# Mutations in an antibody Fv against a TPR-like protein

The binder, an antibody Fv, covered a mostly helical surface of a TPR-like protein from leotiomyceta, where valine and leucine side chains lay among glutamates and arginines. All structures and outcomes here were computed, so each statement about binding is a prediction from a modeled interface and not a measurement.

Target sequence: GAEHTSTLDTVNNLGNLYSNQGKMAEAEEMYVRALRGKEKAWGAEHTSTLATVNNLGSLYKIQGKLAEAEVMYLRALRGYEKLSWASPTRIESLKESLLSVRQQL

Starting design: VH: QVQLQQSGPRLVRPSQTLSLTCAISGDSKTETSFYWSWIRQSPSRGLEWLGRTYYDSKWQNEYAVSVKSRITVNPDTSRNQFTLQLNSVTPEDTALYYCARGLLVPPPNLLRYWGQGTLVTVSS VL: QSALTQPASVSGSPGQSITISCTGTSSDVGRGYSVTWYQQHPDKAPKVLLYYVDYRPSGVSSRFSGSKSGNTASLTISGLQAEDQADYHCSSSDSNNLPVFGGGTKLTVL

Co-folded model of the target and the binder:
Amino acid sequence: GAEHTSTLDTVNNLGNLYSNQGKMAEAEEMYVRALRGKEKAWGAEHTSTLATVNNLGSLYKIQGKLAEAEVMYLRALRGYEKLSWASPTRIESLKESLLSVRQQL
Amino acid sequence: QVQLQQSGPRLVRPSQTLSLTCAISGDSKTETSFYWSWIRQSPSRGLEWLGRTYYDSKWQNEYAVSVKSRITVNPDTSRNQFTLQLNSVTPEDTALYYCARGLLVPPPNLLRYWGQGTLVTVSS
Amino acid sequence: QSALTQPASVSGSPGQSITISCTGTSSDVGRGYSVTWYQQHPDKAPKVLLYYVDYRPSGVSSRFSGSKSGNTASLTISGLQAEDQADYHCSSSDSNNLPVFGGGTKLTVL
């Protein structure tokens, strides 16, 4: 299955590749597949899971799917805020992304 | 902006099949990133989730236990639609039926976009 | 399988604050942060009011707030206004990540 750790990272990386190529629908499918697998394997708040959440939020923002981007950025932000070692820079960047999307809605 | 537009008959006789269609329009054509759900509402039961379809390697279904033996939810990707069929209806299936779209990923079961609703009456 | 319990009705006067409760179990409301509140005006579809227990999406008044303690979620409406008269529904996810809804609360503004 797609739940194997190395396979899930490969699927996320395919999402990145498709996004860089401008293939938004393909990127979305890969990120969603990676995210669902990571949630099963490691849980919703594992840092690898949250990284894919952030990637999907950025993809939704590029597509103009601002409501969906808001949900993803909020999830990533709340997940990273629970981690005592989380980078203040990453948290601030997510806050800025969430605010930016919210203002455009 | 995503919009969900419902269609289907508003009167169905007992023992027949209730069939409704939900057409999707707006800025998204990606059917594989969402839950496509049916919910109904009655004065006695409030909002009641019936079932959903979603894509994970193939189209999958999840149905409420209360209707599992009688329900089918199908995607129609060529027409950008999904459908509800509820077999062997009784007057207890009289309700206002909604389609809804939610994200396939958590927070789970957040239903952000809803159709306009279709009041279906089951009577002889 | 679980049903969420809401009061059937609540009422308040303009300017007052009211709270609507939503009680479930440790397997749904008490598990995680998947509580959503919907507002529904007559002849309209439900509209997301709050999700993730207490997050207000863009366009929702700051008069609406949410909280959760144990197995009970609460929606508070401050500065009650006539247009707040509506039905309010809570929802959560059960242990199988399937939706469960409360019975709904009819808010009357006197």

Binder residues carry the prefix H: (heavy chain) or L: (light chain) and are numbered sequentially along each chain, not by an antibody scheme. Residues without a prefix belong to the target.

At the start, CDR-H3 lay across Val32, Leu35, Val71 and Met72, while CDR-L2 met Glu70, Leu74, Arg78 and Arg102. Each trial was built on the best design so far and compared with it.

## Trial 1: isoleucine for H:Leu110, lysine for L:Arg56

Isoleucine in place of H:Leu110 and lysine in place of L:Arg56 left predicted binding about the same, and neither was kept. The isoleucine packed against Val71, which the leucine had only grazed, but H:Val105 and H:Pro106 lost packing nearby, possibly offsetting the gain. The lysine preserved a backbone hydrogen bond to Arg102.

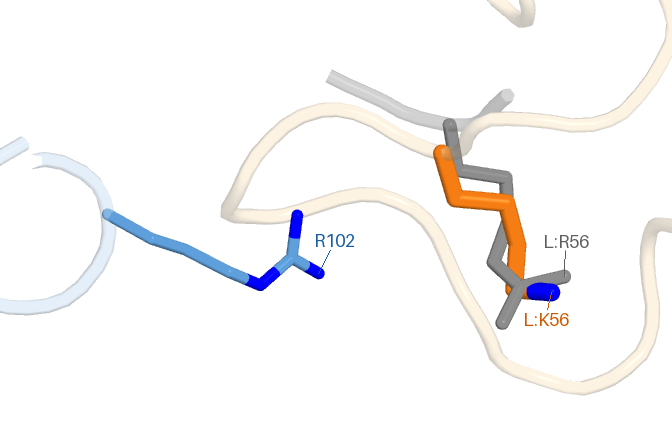
Lysine in place of L:Arg56 near Arg102, with the old side chain gray, the new one orange and the target blue. Here and below, any dashes link polar atoms that lie close in one sampled model; the text follows the consensus of the predictions, so the two can differ.

## Trial 2: leucine for H:Ser33, histidine for H:Tyr113

With leucine in place of H:Ser33 and histidine in place of H:Tyr113, predicted affinity fell. The leucine reached Val32 but, lacking a hydroxyl, gave up the hydrogen bond to Glu28. The histidine lost the tyrosine's faint contact with Ala67 and Glu68. Either mutation could have been responsible, and both were dropped.

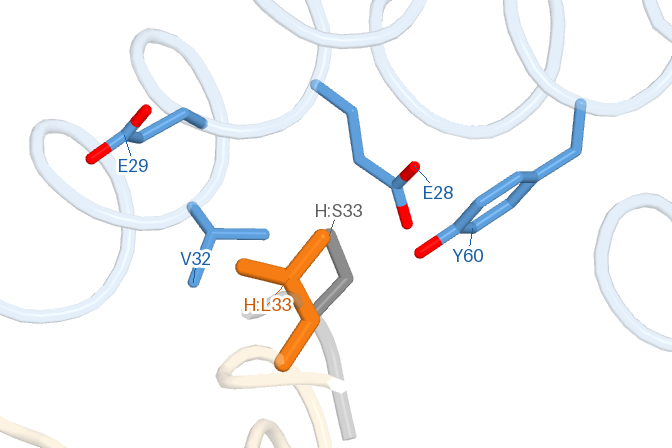
Leucine in place of H:Ser33, with Glu28, Glu29, Val32 and Tyr60.

## Trial 3: leucine for H:Lys29, threonine for L:Pro57

Leucine in place of H:Lys29 and threonine in place of L:Pro57 were predicted to improve binding, and both were carried forward. Neither residue at the heavy-chain site made steady target contact. In CDR-L2, the threonine formed a backbone hydrogen bond to Arg102, which the proline had only brushed, perhaps because the loop was freer to adjust. Elsewhere, H:Ser33 gained a hydrogen bond to Tyr60 and H:Arg112 lost its salt bridge with Glu70. Neither mutation was tested alone.

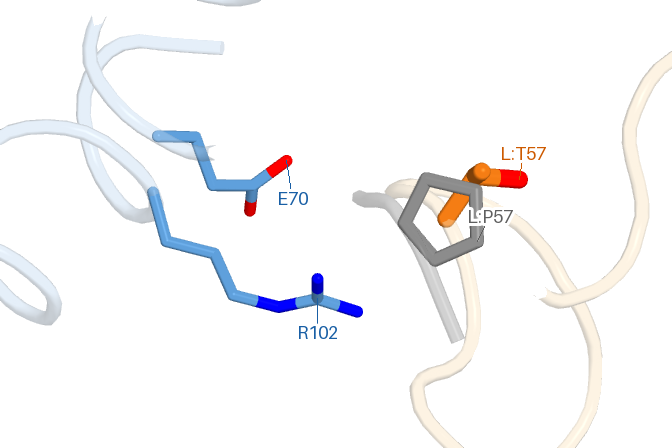
Threonine in place of L:Pro57, with Glu70 and Arg102.

## Trial 4: glutamine for H:Glu31, tyrosine for L:Asp54

Glutamine in place of H:Glu31 and tyrosine in place of L:Asp54 made predicted binding much weaker and were discarded. The glutamate had paired with Lys65, despite lying near the like-charged Glu28, and the aspartate with Arg78. The variant could not be placed reliably on the target, so the loss of these salt bridges is only a plausible cause.

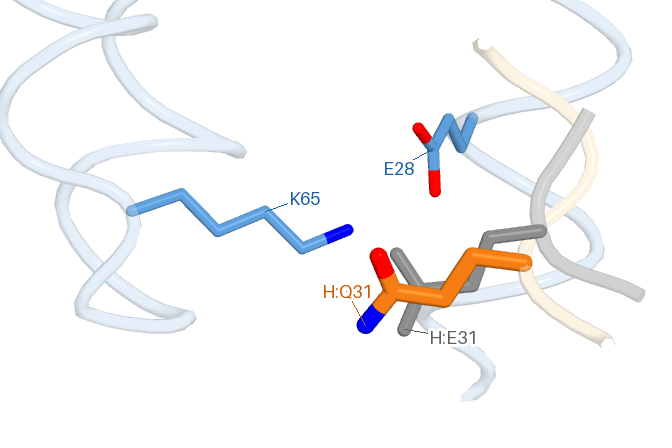
Glutamine in place of H:Glu31, with Glu28 and Lys65.

## Trial 5: tyrosine for L:Thr57

Tyrosine in place of L:Thr57 was strongly disfavored by the calculation. The threonine, with its backbone hydrogen bond to Arg102, was retained. No dependable complex emerged to explain the result, although a large ring may fit poorly where the smaller proline and threonine had both been accommodated.

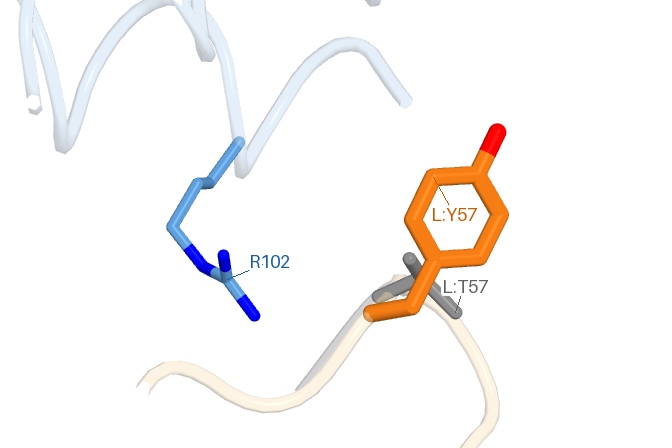
Tyrosine in place of L:Thr57, with Arg102.

## Trial 6: arginine for L:Tyr33, lysine for L:Tyr51

With arginine in place of L:Tyr33 and lysine in place of L:Tyr51, predicted affinity fell sharply, and neither was kept. The arginine lost the tyrosine's hydrogen bond to Lys82 and brought positive charge close to Arg78. The lysine, in the framework, exchanged a hydrogen bond to Glu70 for a salt bridge but no longer packed against Val71. Repulsion and lost packing may both have contributed.

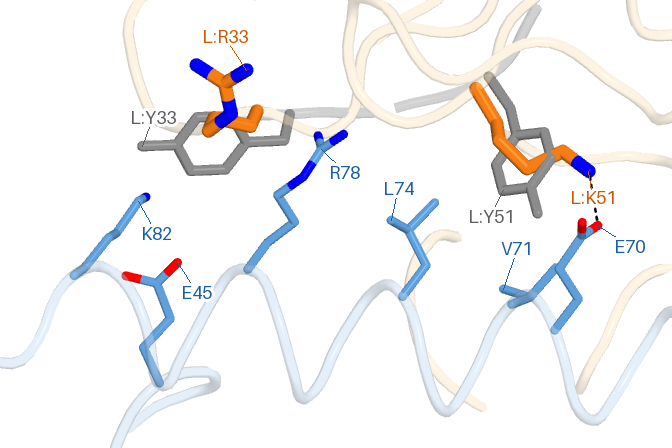
Lysine in place of L:Tyr51 and arginine in place of L:Tyr33, with Glu70, Val71, Leu74, Arg78 and Lys82.

## Trial 7: arginine for L:Tyr52, phenylalanine for L:Tyr55

Arginine in place of L:Tyr52 and phenylalanine in place of L:Tyr55 were expected to hurt binding greatly and were set aside. L:Tyr52 had rested against Leu74 and Arg75, and L:Tyr55 had hydrogen-bonded to Glu70 and Arg102. The new contacts were uncertain, but positive charge beside target arginines and the missing hydroxyl were both possible liabilities.

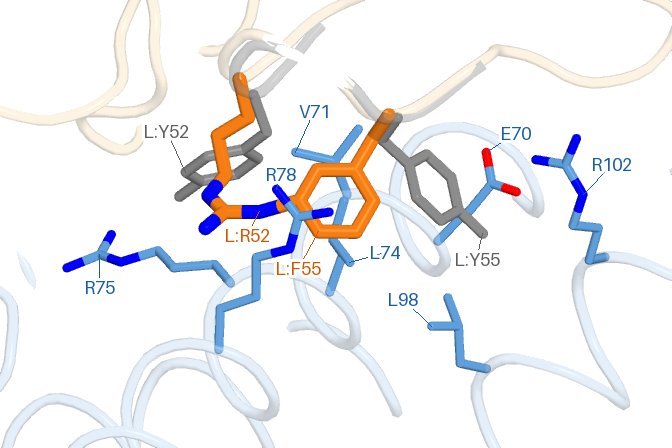
Arginine in place of L:Tyr52 and phenylalanine in place of L:Tyr55, overlaid on the earlier design's pose, with Glu70, Leu74, Arg75, Arg78 and Arg102.

## Trial 8: glutamate for L:Asp54, phenylalanine for L:Tyr55

Glutamate in place of L:Asp54 and phenylalanine in place of L:Tyr55 gave far weaker predicted binding and were not adopted. Although both mutations were conservative, no trustworthy binding mode was found. The longer acid may have suited the Arg78 salt bridge poorly, or the tyrosine's hydrogen bonds may have been needed.

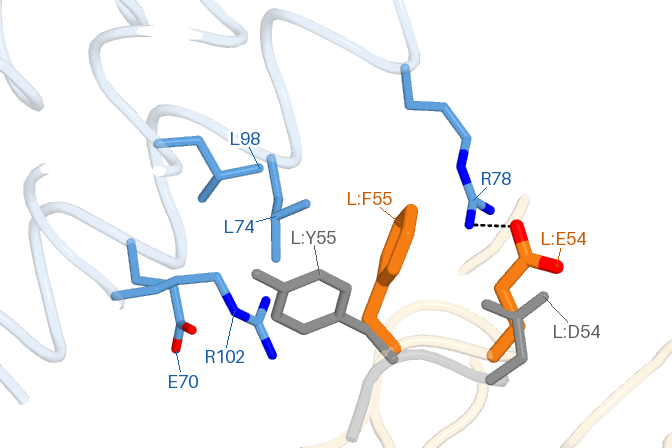
Phenylalanine in place of L:Tyr55 and glutamate in place of L:Asp54, with Glu70, Leu74, Arg78 and Arg102.

## Trial 9: isoleucine for H:Leu104, glutamine for L:Tyr55

Isoleucine in place of H:Leu104 and glutamine in place of L:Tyr55 were predicted to impair binding severely. The leucine had packed against Arg36, and the tyrosine against Glu70, Leu74, Leu98 and Arg102. Glutamine can form hydrogen bonds but lacks the ring's broad surface, which may have mattered. The modeled complex was too uncertain to tell, and both were dropped.

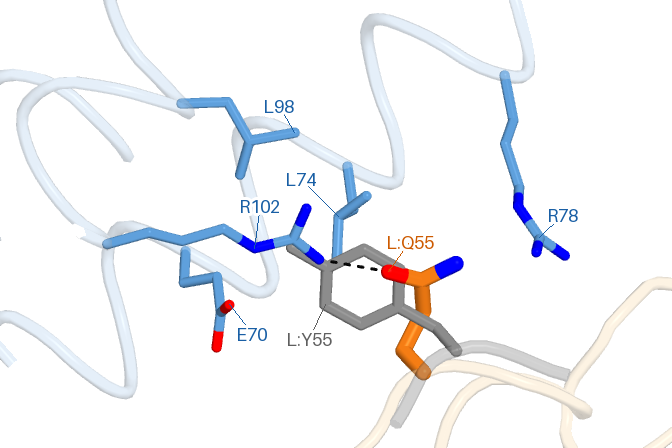
Glutamine in place of L:Tyr55, with Glu70, Leu74, Leu98 and Arg102.

## Trial 10: tyrosine for H:Asp27, arginine for L:Tyr55

Tyrosine in place of H:Asp27 and arginine in place of L:Tyr55 lowered predicted affinity steeply and were rejected. The aspartate had only skimmed Lys65, whereas L:Tyr55 had been closely engaged. This pointed toward the light-chain mutation, although the variant yielded no reliable contacts.

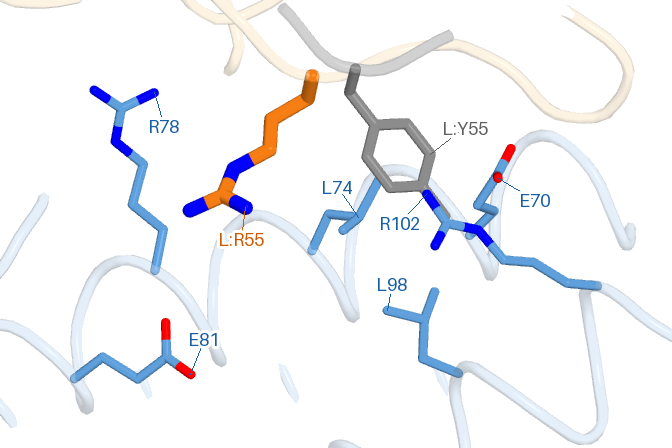
Arginine in place of L:Tyr55, with Glu70, Leu74, Arg78, Glu81 and Arg102.

## Trial 11: lysine for H:Arg101, arginine for L:Tyr55

Lysine in place of H:Arg101, combined with arginine in place of L:Tyr55, was heavily disfavored by the calculation. H:Arg101 had formed a salt bridge with Glu68. Lysine keeps the charge, but the variant's position was too doubtful to show whether the bridge survived. Neither mutation was retained.

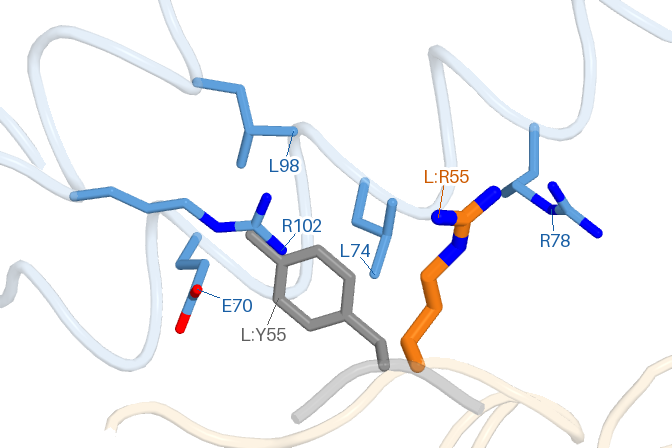
Arginine in place of L:Tyr55, with Glu70, Leu74, Leu98 and Arg102.

## Trial 12: arginine for L:Tyr55

With only arginine in place of L:Tyr55, predicted binding was much weaker, and the tyrosine stayed. Again no credible complex was obtained. A flexible cation probably substitutes poorly for a ring lying against Leu74, Leu98 and the positive Arg102. Because this mutation sufficed for a large loss, its partners in trials 10 and 11 could not be judged.

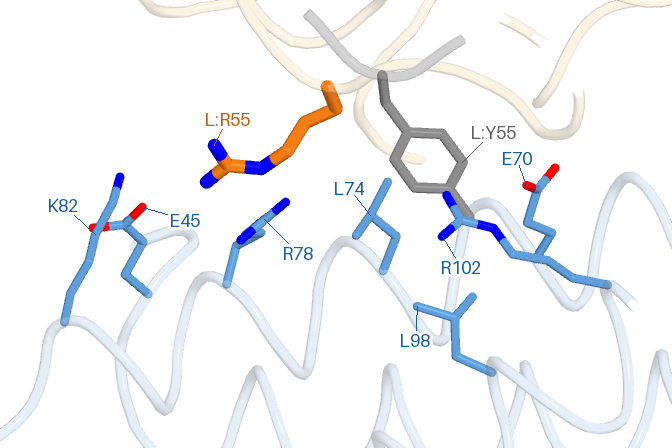
Arginine in place of L:Tyr55, with Glu70, Leu74, Arg78, Lys82, Leu98 and Arg102.

## Trial 13: tyrosine for H:Phe34, aspartate for L:Tyr33

With tyrosine in place of H:Phe34 and aspartate in place of L:Tyr33, predicted affinity rose, and both entered the best design so far. The new tyrosine gave up packing with Lys65 but stayed against Glu68 and added a hydrogen bond to it. The aspartate replaced a hydrogen bond and packing at Lys82 with a salt bridge. Elsewhere, H:Tyr54 engaged Arg36. Better pairing with charged target residues may explain the gain, but the share of each mutation was unresolved.

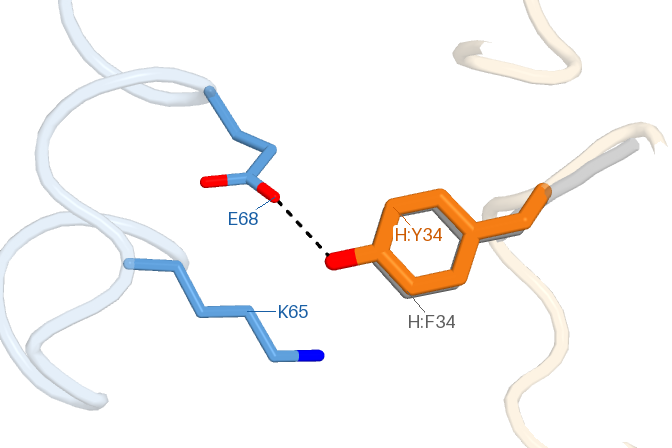
Tyrosine in place of H:Phe34, with Lys65 and Glu68.

## Trial 14: isoleucine for H:Pro106

Isoleucine in place of H:Pro106 made predicted binding stronger and was carried forward. This CDR-H3 position kept its packing with Glu39 and its backbone hydrogen bond to Arg75, while adding a backbone hydrogen bond to Glu39 and packing against Arg75. Proline has no amide hydrogen to donate, so the benefit probably came from supplying one, along with a side chain able to lie along the arginine.

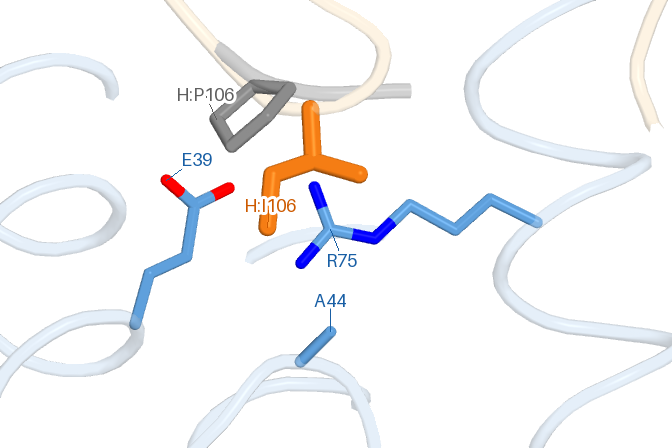
Isoleucine in place of H:Pro106, with Glu39, Ala44 and Arg75.

## Trial 15: leucine for H:Arg112, tryptophan for L:Ser58

Leucine in place of H:Arg112 and tryptophan in place of L:Ser58 had little effect on predicted affinity and were not kept. The leucine met Glu68, where the arginine had met Ala67, and the tryptophan settled against Leu105, which the serine had scarcely reached. This rearranged packing brought no evident net benefit.

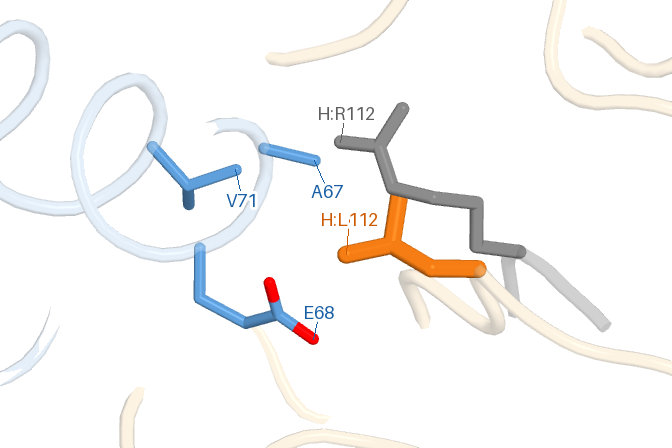
Leucine in place of H:Arg112, with Ala67, Glu68 and Val71.

## Trial 16: leucine for L:Tyr51

Leucine in place of L:Tyr51 was expected to hurt binding and was discarded. It still touched Leu74 but lost the hydrogen bond to Glu70 and the packing with Val71, and several heavy-chain contacts shifted. A branched aliphatic side chain may fill this site less well than a flat ring.

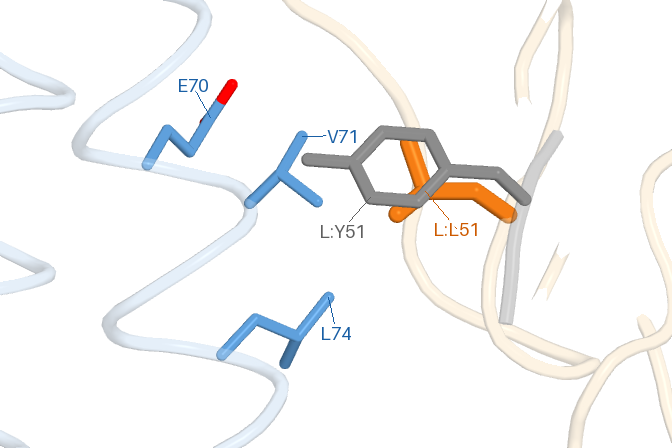
Leucine in place of L:Tyr51, with Glu70, Val71 and Leu74.

## Trial 17: histidine for L:Tyr51

Histidine in place of L:Tyr51 left predicted binding essentially unchanged, and the tyrosine remained. Histidine also lacked the Glu70 hydrogen bond and only grazed Val71 and Leu74, so the contacts did not explain why it fared better than leucine. Ring shape may matter more here than that bond.

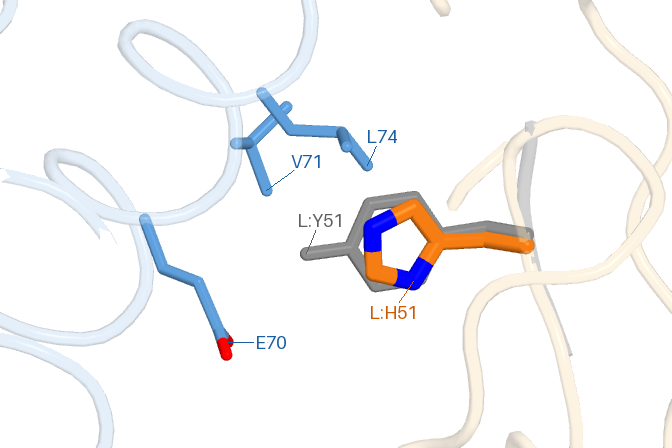
Histidine in place of L:Tyr51, with Glu70, Val71 and Leu74.

## The resulting design

The best design overall came from trial 14, with far stronger predicted binding than the start. It carried leucine in place of H:Lys29, tyrosine in place of H:Phe34, isoleucine in place of H:Pro106, aspartate in place of L:Tyr33 and threonine in place of L:Pro57.

Final design: VH: QVQLQQSGPRLVRPSQTLSLTCAISGDSLTETSYYWSWIRQSPSRGLEWLGRTYYDSKWQNEYAVSVKSRITVNPDTSRNQFTLQLNSVTPEDTALYYCARGLLVIPPNLLRYWGQGTLVTVSS VL: QSALTQPASVSGSPGQSITISCTGTSSDVGRGDSVTWYQQHPDKAPKVLLYYVDYRTSGVSSRFSGSKSGNTASLTISGLQAEDQADYHCSSSDSNNLPVFGGGTKLTVL

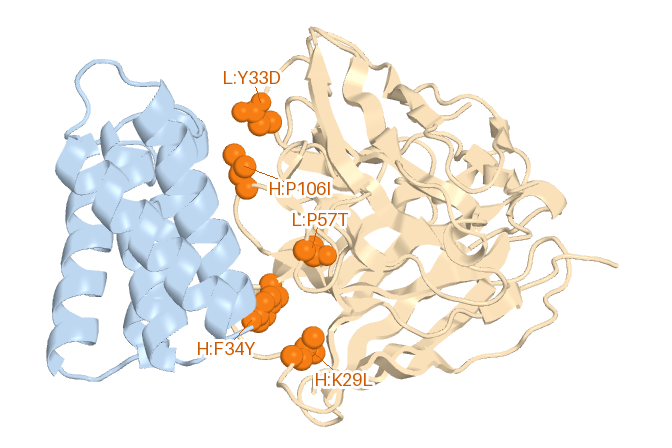
The whole final complex, with the target pale blue, the binder pale orange and the side chains that differ from the start as orange spheres.

## What this target wants from a binder

The predictions favored a nonpolar CDR-H3 stretch, H:Leu103 to H:Pro107, over Val32, Leu35, Val71 and Met72. Within it, H:Ile106, which offered both packing and a backbone donor for Glu39, was the only gain traced to a single mutation.

On the light chain, they favored tyrosine at L:55, packed against Leu74 and Leu98 and hydrogen-bonded to Glu70. Every variant lacking it had much weaker predicted binding, although only arginine was tested alone. At L:51, tyrosine or histidine was preferred to leucine.

Around this core, the favored design met target charges with complementary groups: H:Arg101 and H:Tyr34 at Glu68, H:Glu31 at Lys65, L:Asp54 at Arg78 and L:Asp33 at Lys82. Support for these, as for H:Leu29 and the gain with L:Thr57, came from paired mutations.

The predictions argued against tyrosine at L:57 and, less directly, against removing the salt-bridging acids or adding positive charge near Arg75, Arg78 and Arg102. Extra packing at Val71 or Leu105 gave no predicted advantage in the combinations tried.